# Mutating a minibinder against an ACT domain-containing protein

The target was an ACT domain-containing protein from Bacteroidales.

Target sequence: MDKDILFPRSTDASSLMVACRPQDYSASVIARAVEDCGAHVINLNVLASHTSHGDVQVALRIDRRNPVPAARSLRRFGYEVVEIDAPEADDPYAEQARSRANELLRYLEI

Starting binder sequence: SREEAERAVRILYEYVKRNPDISLIEIQIIFDYLEKNYGPEFDRAVEEKAEKDRDLADSLFLYELERKKQQ

Structure prediction before any mutation:
């Protein structure tokens, strides 16, 4: 099985890991939560391993570089967001993000 | 001080609430600053307020995820 076909590399994507009780798992609801914020699911994979608490883990890859809006939506739908990851530094949004963060931090010093 | 930490929690909460598309890079920079300057007092304030306020917990979960990565 060619992993590059199943898991294509893209700089316009990001990843999330969510968890829920087995009885609460629903691929359609998870996909709806992601797409409610305007993103699209590229991959949805239910992991074979469970958390130490017995929860199902679902790995998601979505077509947004910033996974934060999708993570927020997933939490609103009742899923625990366990991990989020985004493209590495040196992308064009990094400097803008640093500038906005520094402006907020100056405001906090007051 | 605890008062400064609680003010920082409120300001961060309002910022995240107004910026639903805040980036992970932004969160990481903010986390690094707050851990460096307020450390355990800020962490405590977030935990206490998040237990009492579901809306605040939903707004600051990104900060909590970043803190867990550092452990």
């Amino acid at each position: 099985m060619d992993k590059d076909i199943l898991f294509p590399r893209s700089t316009d994507a990001s990843s999330l890991m969510v968890a829920c009780r087995p009885q609460d798992y629903s691929a359609s609801v998870i996909a709806r939560a992601v797409e409610d914020c305007g993103a699209h699911v590229i991959n949805l994979n239910v992991l074979a391993s469970h958390t130490s608490h017995g929860d199902v883990q679902v790995a998601l890859r979505i077509d947004r570089r910033n996974p934060v809006p999708a993570a927020r939506s997933l939490r609103r739908f009742g899923y625990e967001v366990v991990e989020i990851d985004a493209p590495e530094a040196d992308d064009p949004y990094a400097e803008q993000a640093r500038s906005r963060a520094n402006e907020l931090l100056r405001y906090l010093e007051i | 001080s605890r008062e400064e930490a609680e003010r920082a929690v409120r300001i961060l909460y309002e910022y995240v609430k107004r910026n639903p598309d805040i980036s992970l890079i932004e969160i990481q920079i903010i986390f690094d600053y707050l851990e460096k300057n307020y450390g355990p007092e800020f962490d405590r304030a977030v935990e206490e307020k998040a237990e009492k306020d579901r809306d605040l917990a939903d707004s600051l979960f990104l900060y909590e995820l970043e803190r867990k990565k550092q452990q």

All structures and binding outcomes described here were computed, not measured.

## The loop after helix 1 and its neighbours

The first step combined D21S, I22V, Y38F and D58G. Binder loop residues D21 and I22 had made backbone hydrogen bonds to target N66, Y38 had grazed target L108, and D58 had formed a salt bridge with target R75. The variant scored far below the starting design and was dropped. It had no reliable placement on the target. Losing the salt bridge and putting a flexible glycine in helix 4 may have contributed, but the mutations could not be separated.

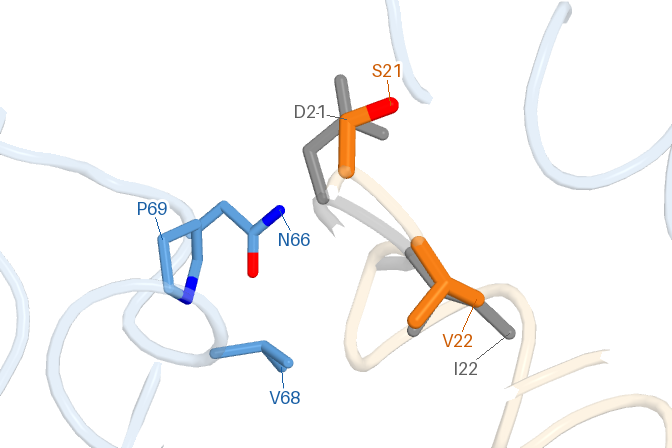
I22V and D21S near target N66, V68 and P69, with old side chains in gray, new ones in orange and target residues in blue. Here and below, any dashes link polar atoms that lie close in one sampled model; the text goes by what most predictions agree on, which may be fewer bonds.

S23N, L24V, S59A and L62K came next. Binder L24 had nestled against target P67, I84, D85 and A86, and L62 against target V68, while the serines made only glancing contacts. By the model, this design was far less likely to bind. No convincing complex emerged, plausibly because one leucine was shortened and the other became charged beside a largely nonpolar surface.

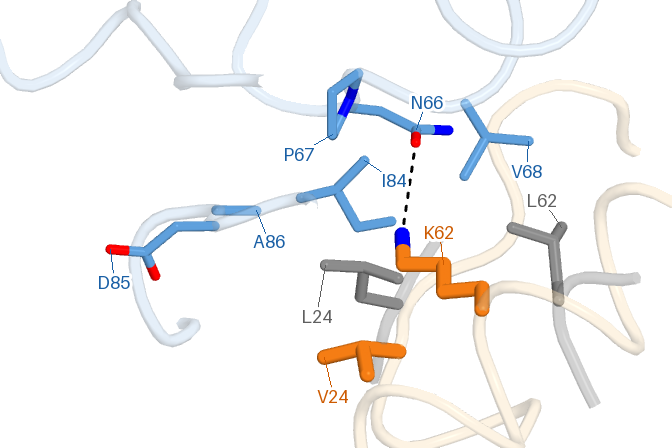
L24V and L62K with target P67, V68, I84, D85 and A86.

## The target's C-terminal helix and the opposite flank

R7Y changed a residue in binder helix 1 that had rested on target I110. The modelled interaction got much stronger, and this variant became the parent sequence. Y7 lay against target L108, where an aromatic ring probably suited the hydrophobic surface better than arginine would. Elsewhere, binder D21 gained a salt bridge to target R100, and I30 and D58 reached target A101 and R72, respectively, while binder L24 and E26 gave up some packing. The benefit may therefore have involved a wider adjustment of the interface.

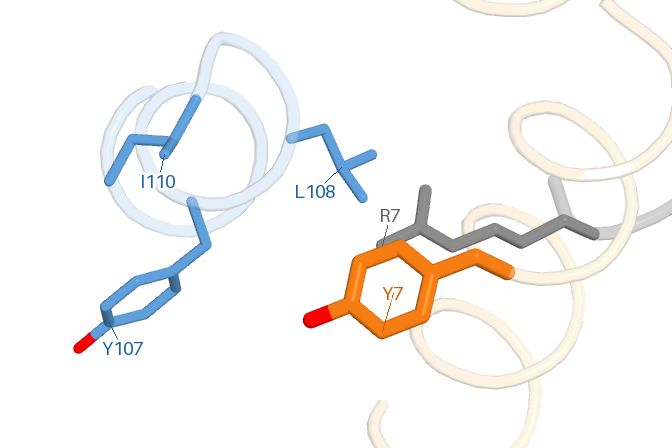
R7Y beside target Y107, L108 and I110.

In helix 2, I29V trimmed a side chain that had touched target R98 and A101. Predicted binding hardly changed, and the mutation was not kept. V29 retained the A101 contact while binder I25 picked up target R98, perhaps compensating, although the salt bridge from binder D21 disappeared.

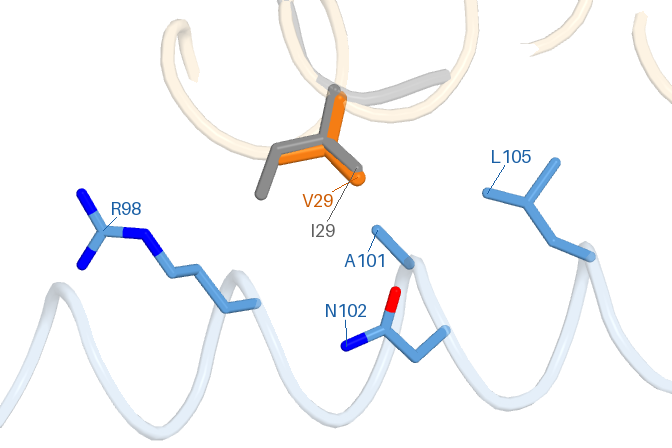
I29V among target R98, A101, N102 and L105.

The next step joined L34F to three helix 4 mutations, R54P, D55S and L65A. L34 had skimmed target L108, R54 had leaned on target R76, D55 had paired with target R72, and L65 had covered target V82 and E83. Together they were predicted to weaken binding greatly. The model could not settle on a bound arrangement. Proline may have distorted the helix, and the lost salt bridge and smaller side chain at 65 were also plausible causes.

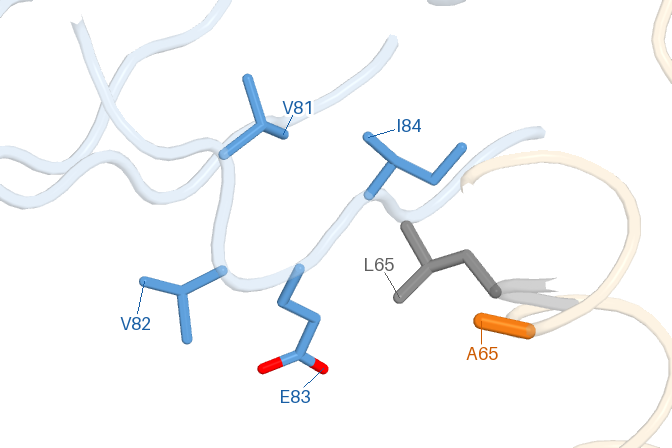
L65A against target V81, V82, E83 and I84.

A8S added a hydroxyl to a helix 1 residue in contact with target L108. It scored level with the parent sequence and was set aside. Serine only brushed that leucine, suggesting that the alanine contact contributed little.

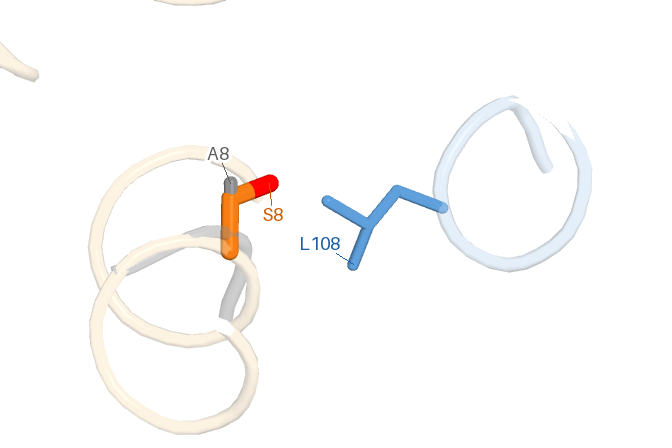
A8S next to target L108.

E3S, Y13L, E26D and F61P were then made together. Binder E3 and Y13 had no consistent target partners, but E26 had touched target A97 and formed a salt bridge with R100, and F61 had lain on target R75 and V81. The combination was expected to hurt badly. With no dependable complex to inspect, I suspected the proline within helix 4, which removes a backbone hydrogen bond donor, or the shorter reach of aspartate.

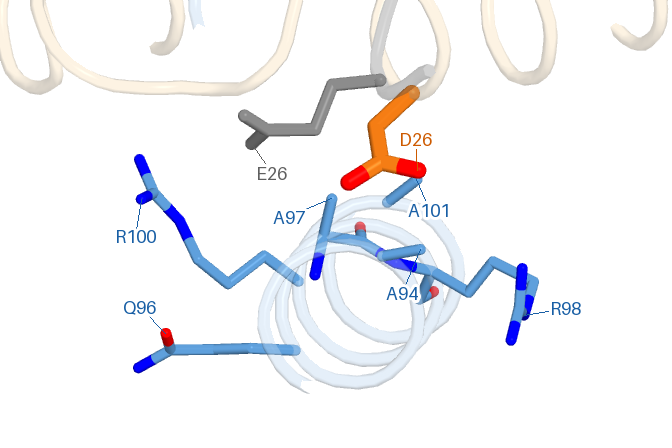
E26D, laid onto the parent sequence's pose, with target A97, R100 and A101.

I11T put a smaller, more polar residue where binder I11 had met target L108. The modelled interaction stayed about as strong, and I11 was retained. Threonine touched both Y107 and L108 of the target, so a large hydrophobic side chain seemed unnecessary here.

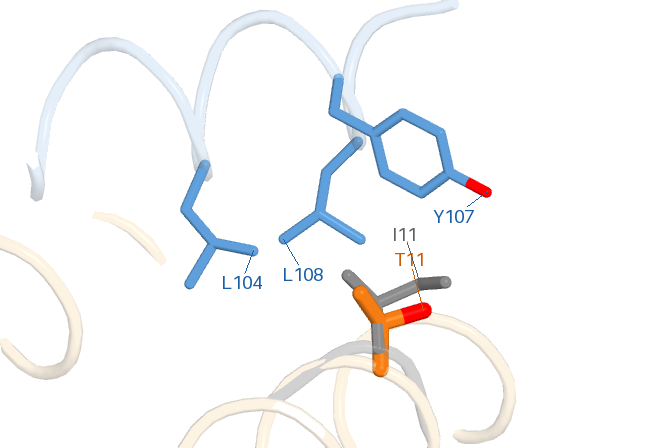
I11T with target L104, Y107 and L108.

A57W enlarged a helix 4 residue that had only just reached target R75. This variant scored far below the parent sequence. Its position on the target was uncertain, so contacts offered no explanation, though the bulky indole may have crowded the interface or the binder's own helices.

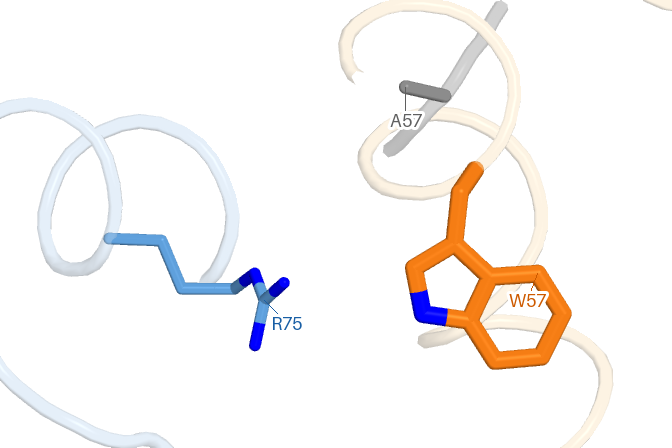
A57W near target R75.

Y33K replaced a helix 2 tyrosine that had sat on target L105. The design was more likely to bind, by the model, and became the parent sequence, now carrying R7Y and Y33K. K33 kept the L105 contact and also reached target I110. Its long, flexible hydrocarbon stem may have followed these nonpolar residues better than a rigid ring.

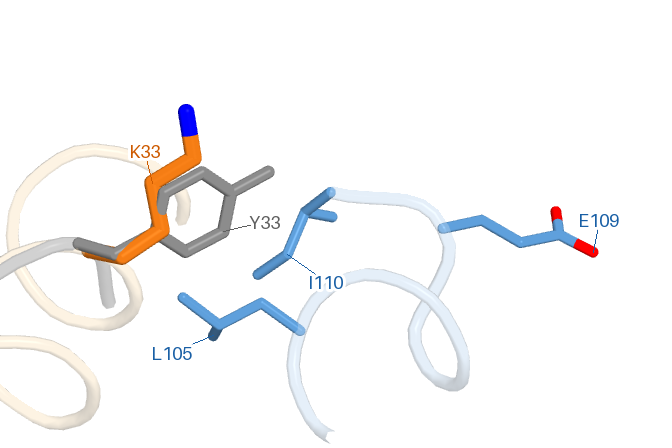
Y33K alongside target L105, E109 and I110.

## Helices 2 and 4 of the binder

S59V altered a helix 4 serine with no regular target contact. Predicted binding was essentially unchanged, and the parent sequence stood. Valine found no steady partner either. A backbone hydrogen bond from binder P20 to target R72 was lost, as was packing between binder L62 and target I84, apparently at little cost.

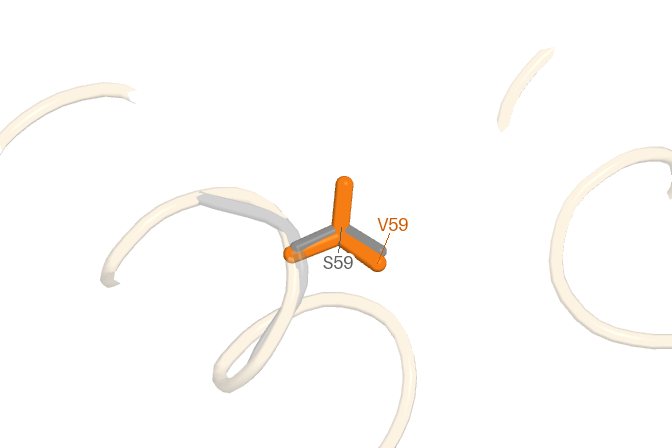
S59V, with no target residue close enough to be drawn.

I29V was tried again on the newer parent sequence, where I29 still touched target R98 and A101. Once more it scored about the same and was left behind. Valine held only A101, suggesting that this position's contact with target R98 was dispensable.

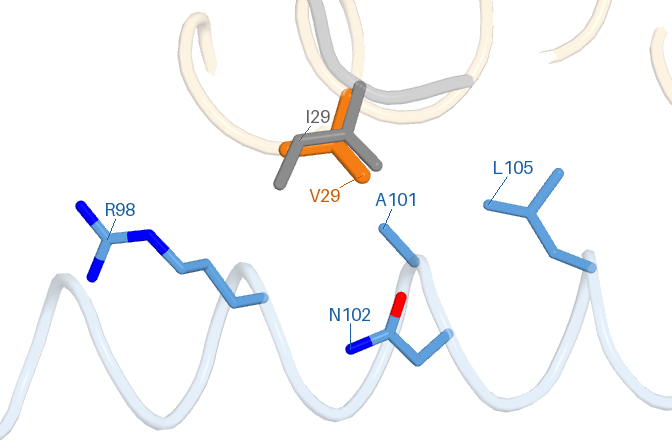
I29V with target R98, A101, N102 and L105.

F61V removed the helix 4 ring that had spanned target R75 and V81. The modelled interaction got much weaker. No trustworthy complex remained, and my inference was that, with the rest of this helix unchanged, nothing made up for the lost packing.

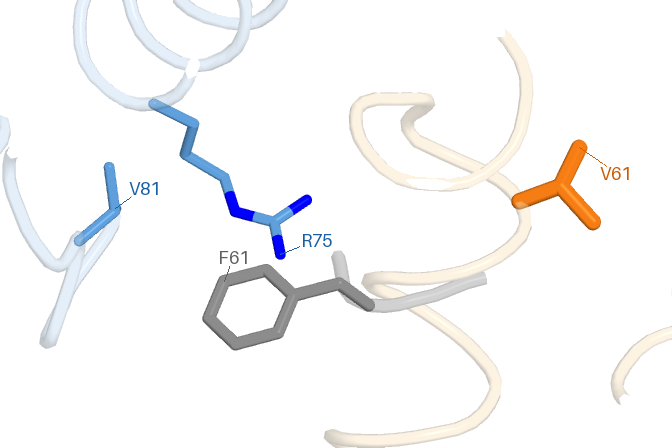
F61V, superimposed on the parent sequence's pose, beside target R75 and V81.

At the start of helix 2, L24E swapped out a leucine that had fitted against target P67, V68 and I84. It was predicted to weaken binding sharply. The binder could no longer be placed with confidence, probably because burying a carboxylate among nonpolar side chains is costly. The earlier L24V result was consistent with a need for leucine's bulk, though other mutations had accompanied it.

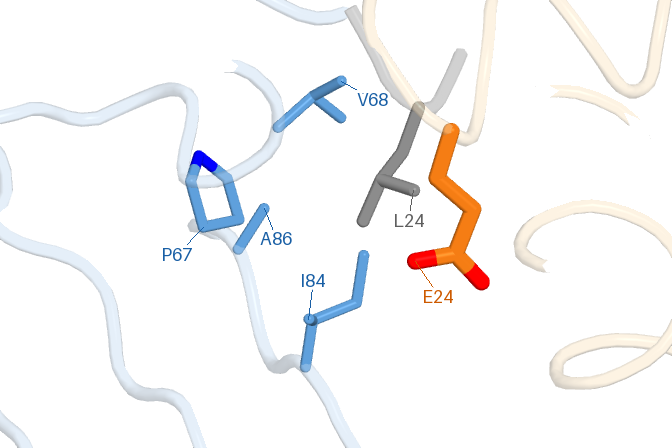
L24E among target P67, V68, I84 and A86.

Another step combined D53Y, R54Q, S59V and F61V. Binder D53 and S59 had lacked steady contacts, R54 had sat against the similarly charged target R76, and F61 had covered target R75 and V81. The variant scored above the parent sequence, and all four mutations were carried forward. Y53 had no steady target partner, Q54 lightly touched target R75, V59 now met target R72, and V61 stayed on target R75. Binder L65 took up target V81 in place of E83, and binder V16 and N19 gained backbone hydrogen bonds to target R72, which binder D58 no longer touched.

Alone, F61V had been expected to hurt badly and S59V to do little, so their effects depended on context. Relief of the repulsion at position 54 may have let helix 4 settle differently, with L65 covering for the missing ring, but no single mutation could be credited.

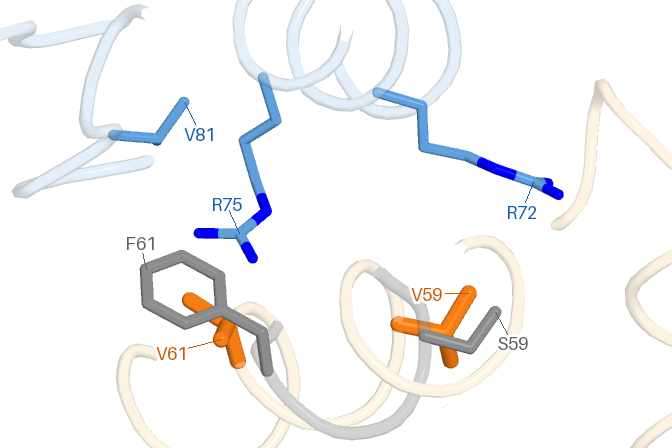
F61V and S59V with target R72, R75 and V81.

## Helix 1 and the adjoining loop

I11A shortened a binder side chain that now lay on target Y107 and L108. The design was about as likely to bind, by the model, and was not adopted. Alanine still touched both residues. Binder Y7 gained a hydrogen bond and packing with target Y107, and binder Y15 bonded to the backbone of target R100, perhaps balancing contacts lost by binder N19, I25 and V59.

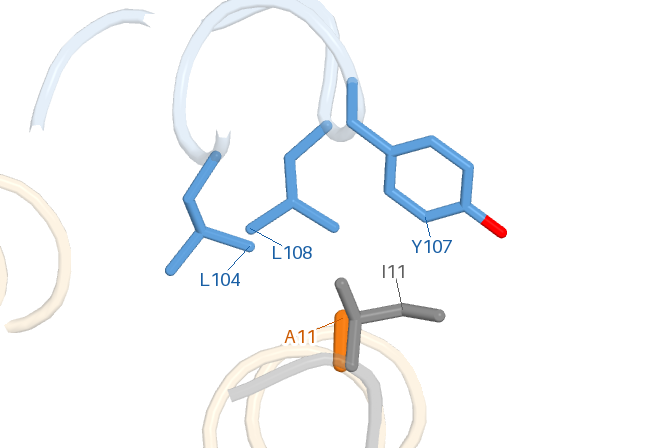
I11A near target L104, Y107 and L108.

P20S changed a loop proline that had made a backbone hydrogen bond to target R72. The mutation was expected neither to help nor to hurt, and proline stayed. Serine made the same bond, presumably because it depended on the main chain.

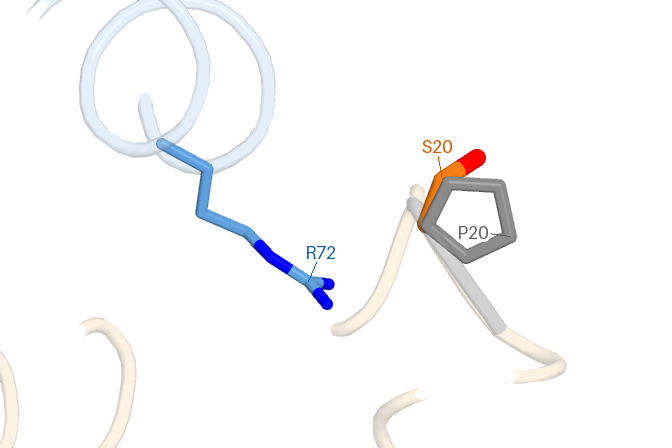
P20S beside target R72.

## The interface as a whole

The best design carried R7Y, Y33K, D53Y, R54Q, S59V and F61V. It scored far above the starting design, and its interface was predicted with confidence.

Final binder sequence: SREEAEYAVRILYEYVKRNPDISLIEIQIIFDKLEKNYGPEFDRAVEEKAEKYQDLADVLVLYELERKKQQ

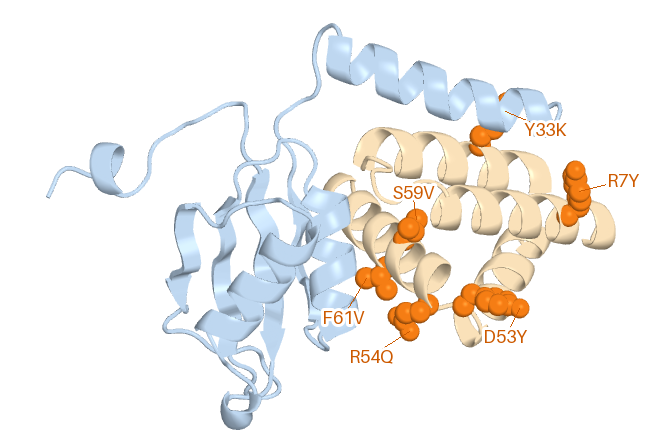
The final complex, with the target in pale blue, the binder in pale orange and side chains that differ from the start as orange spheres.

Along the target's C-terminal helix and tail, the predictions favored a binder tyrosine at 7 against target L108 and a lysine at 33 reaching target L105 and I110, the two gains traced to single mutations. Binder positions 8, 11 and 29 tolerated smaller or more polar residues without benefit. On the patch around target V68, V81 and I84, the favored designs kept leucines at binder positions 24, 62 and 65, with the most direct evidence for L24.

They also kept acidic residues at binder 21 and 26 facing target R100 and at 58 facing target R75, along with loop backbone bonds to target N66 and R72, although those acids were never tested singly. In helix 4, the model preferred neutral Q54 with V59 and V61, but this was shown only as a set that included Y53. The predictions argued against an acid at 24, tryptophan at 57 and shrinking F61 on its own, and, less directly, against proline or glycine in helix 4.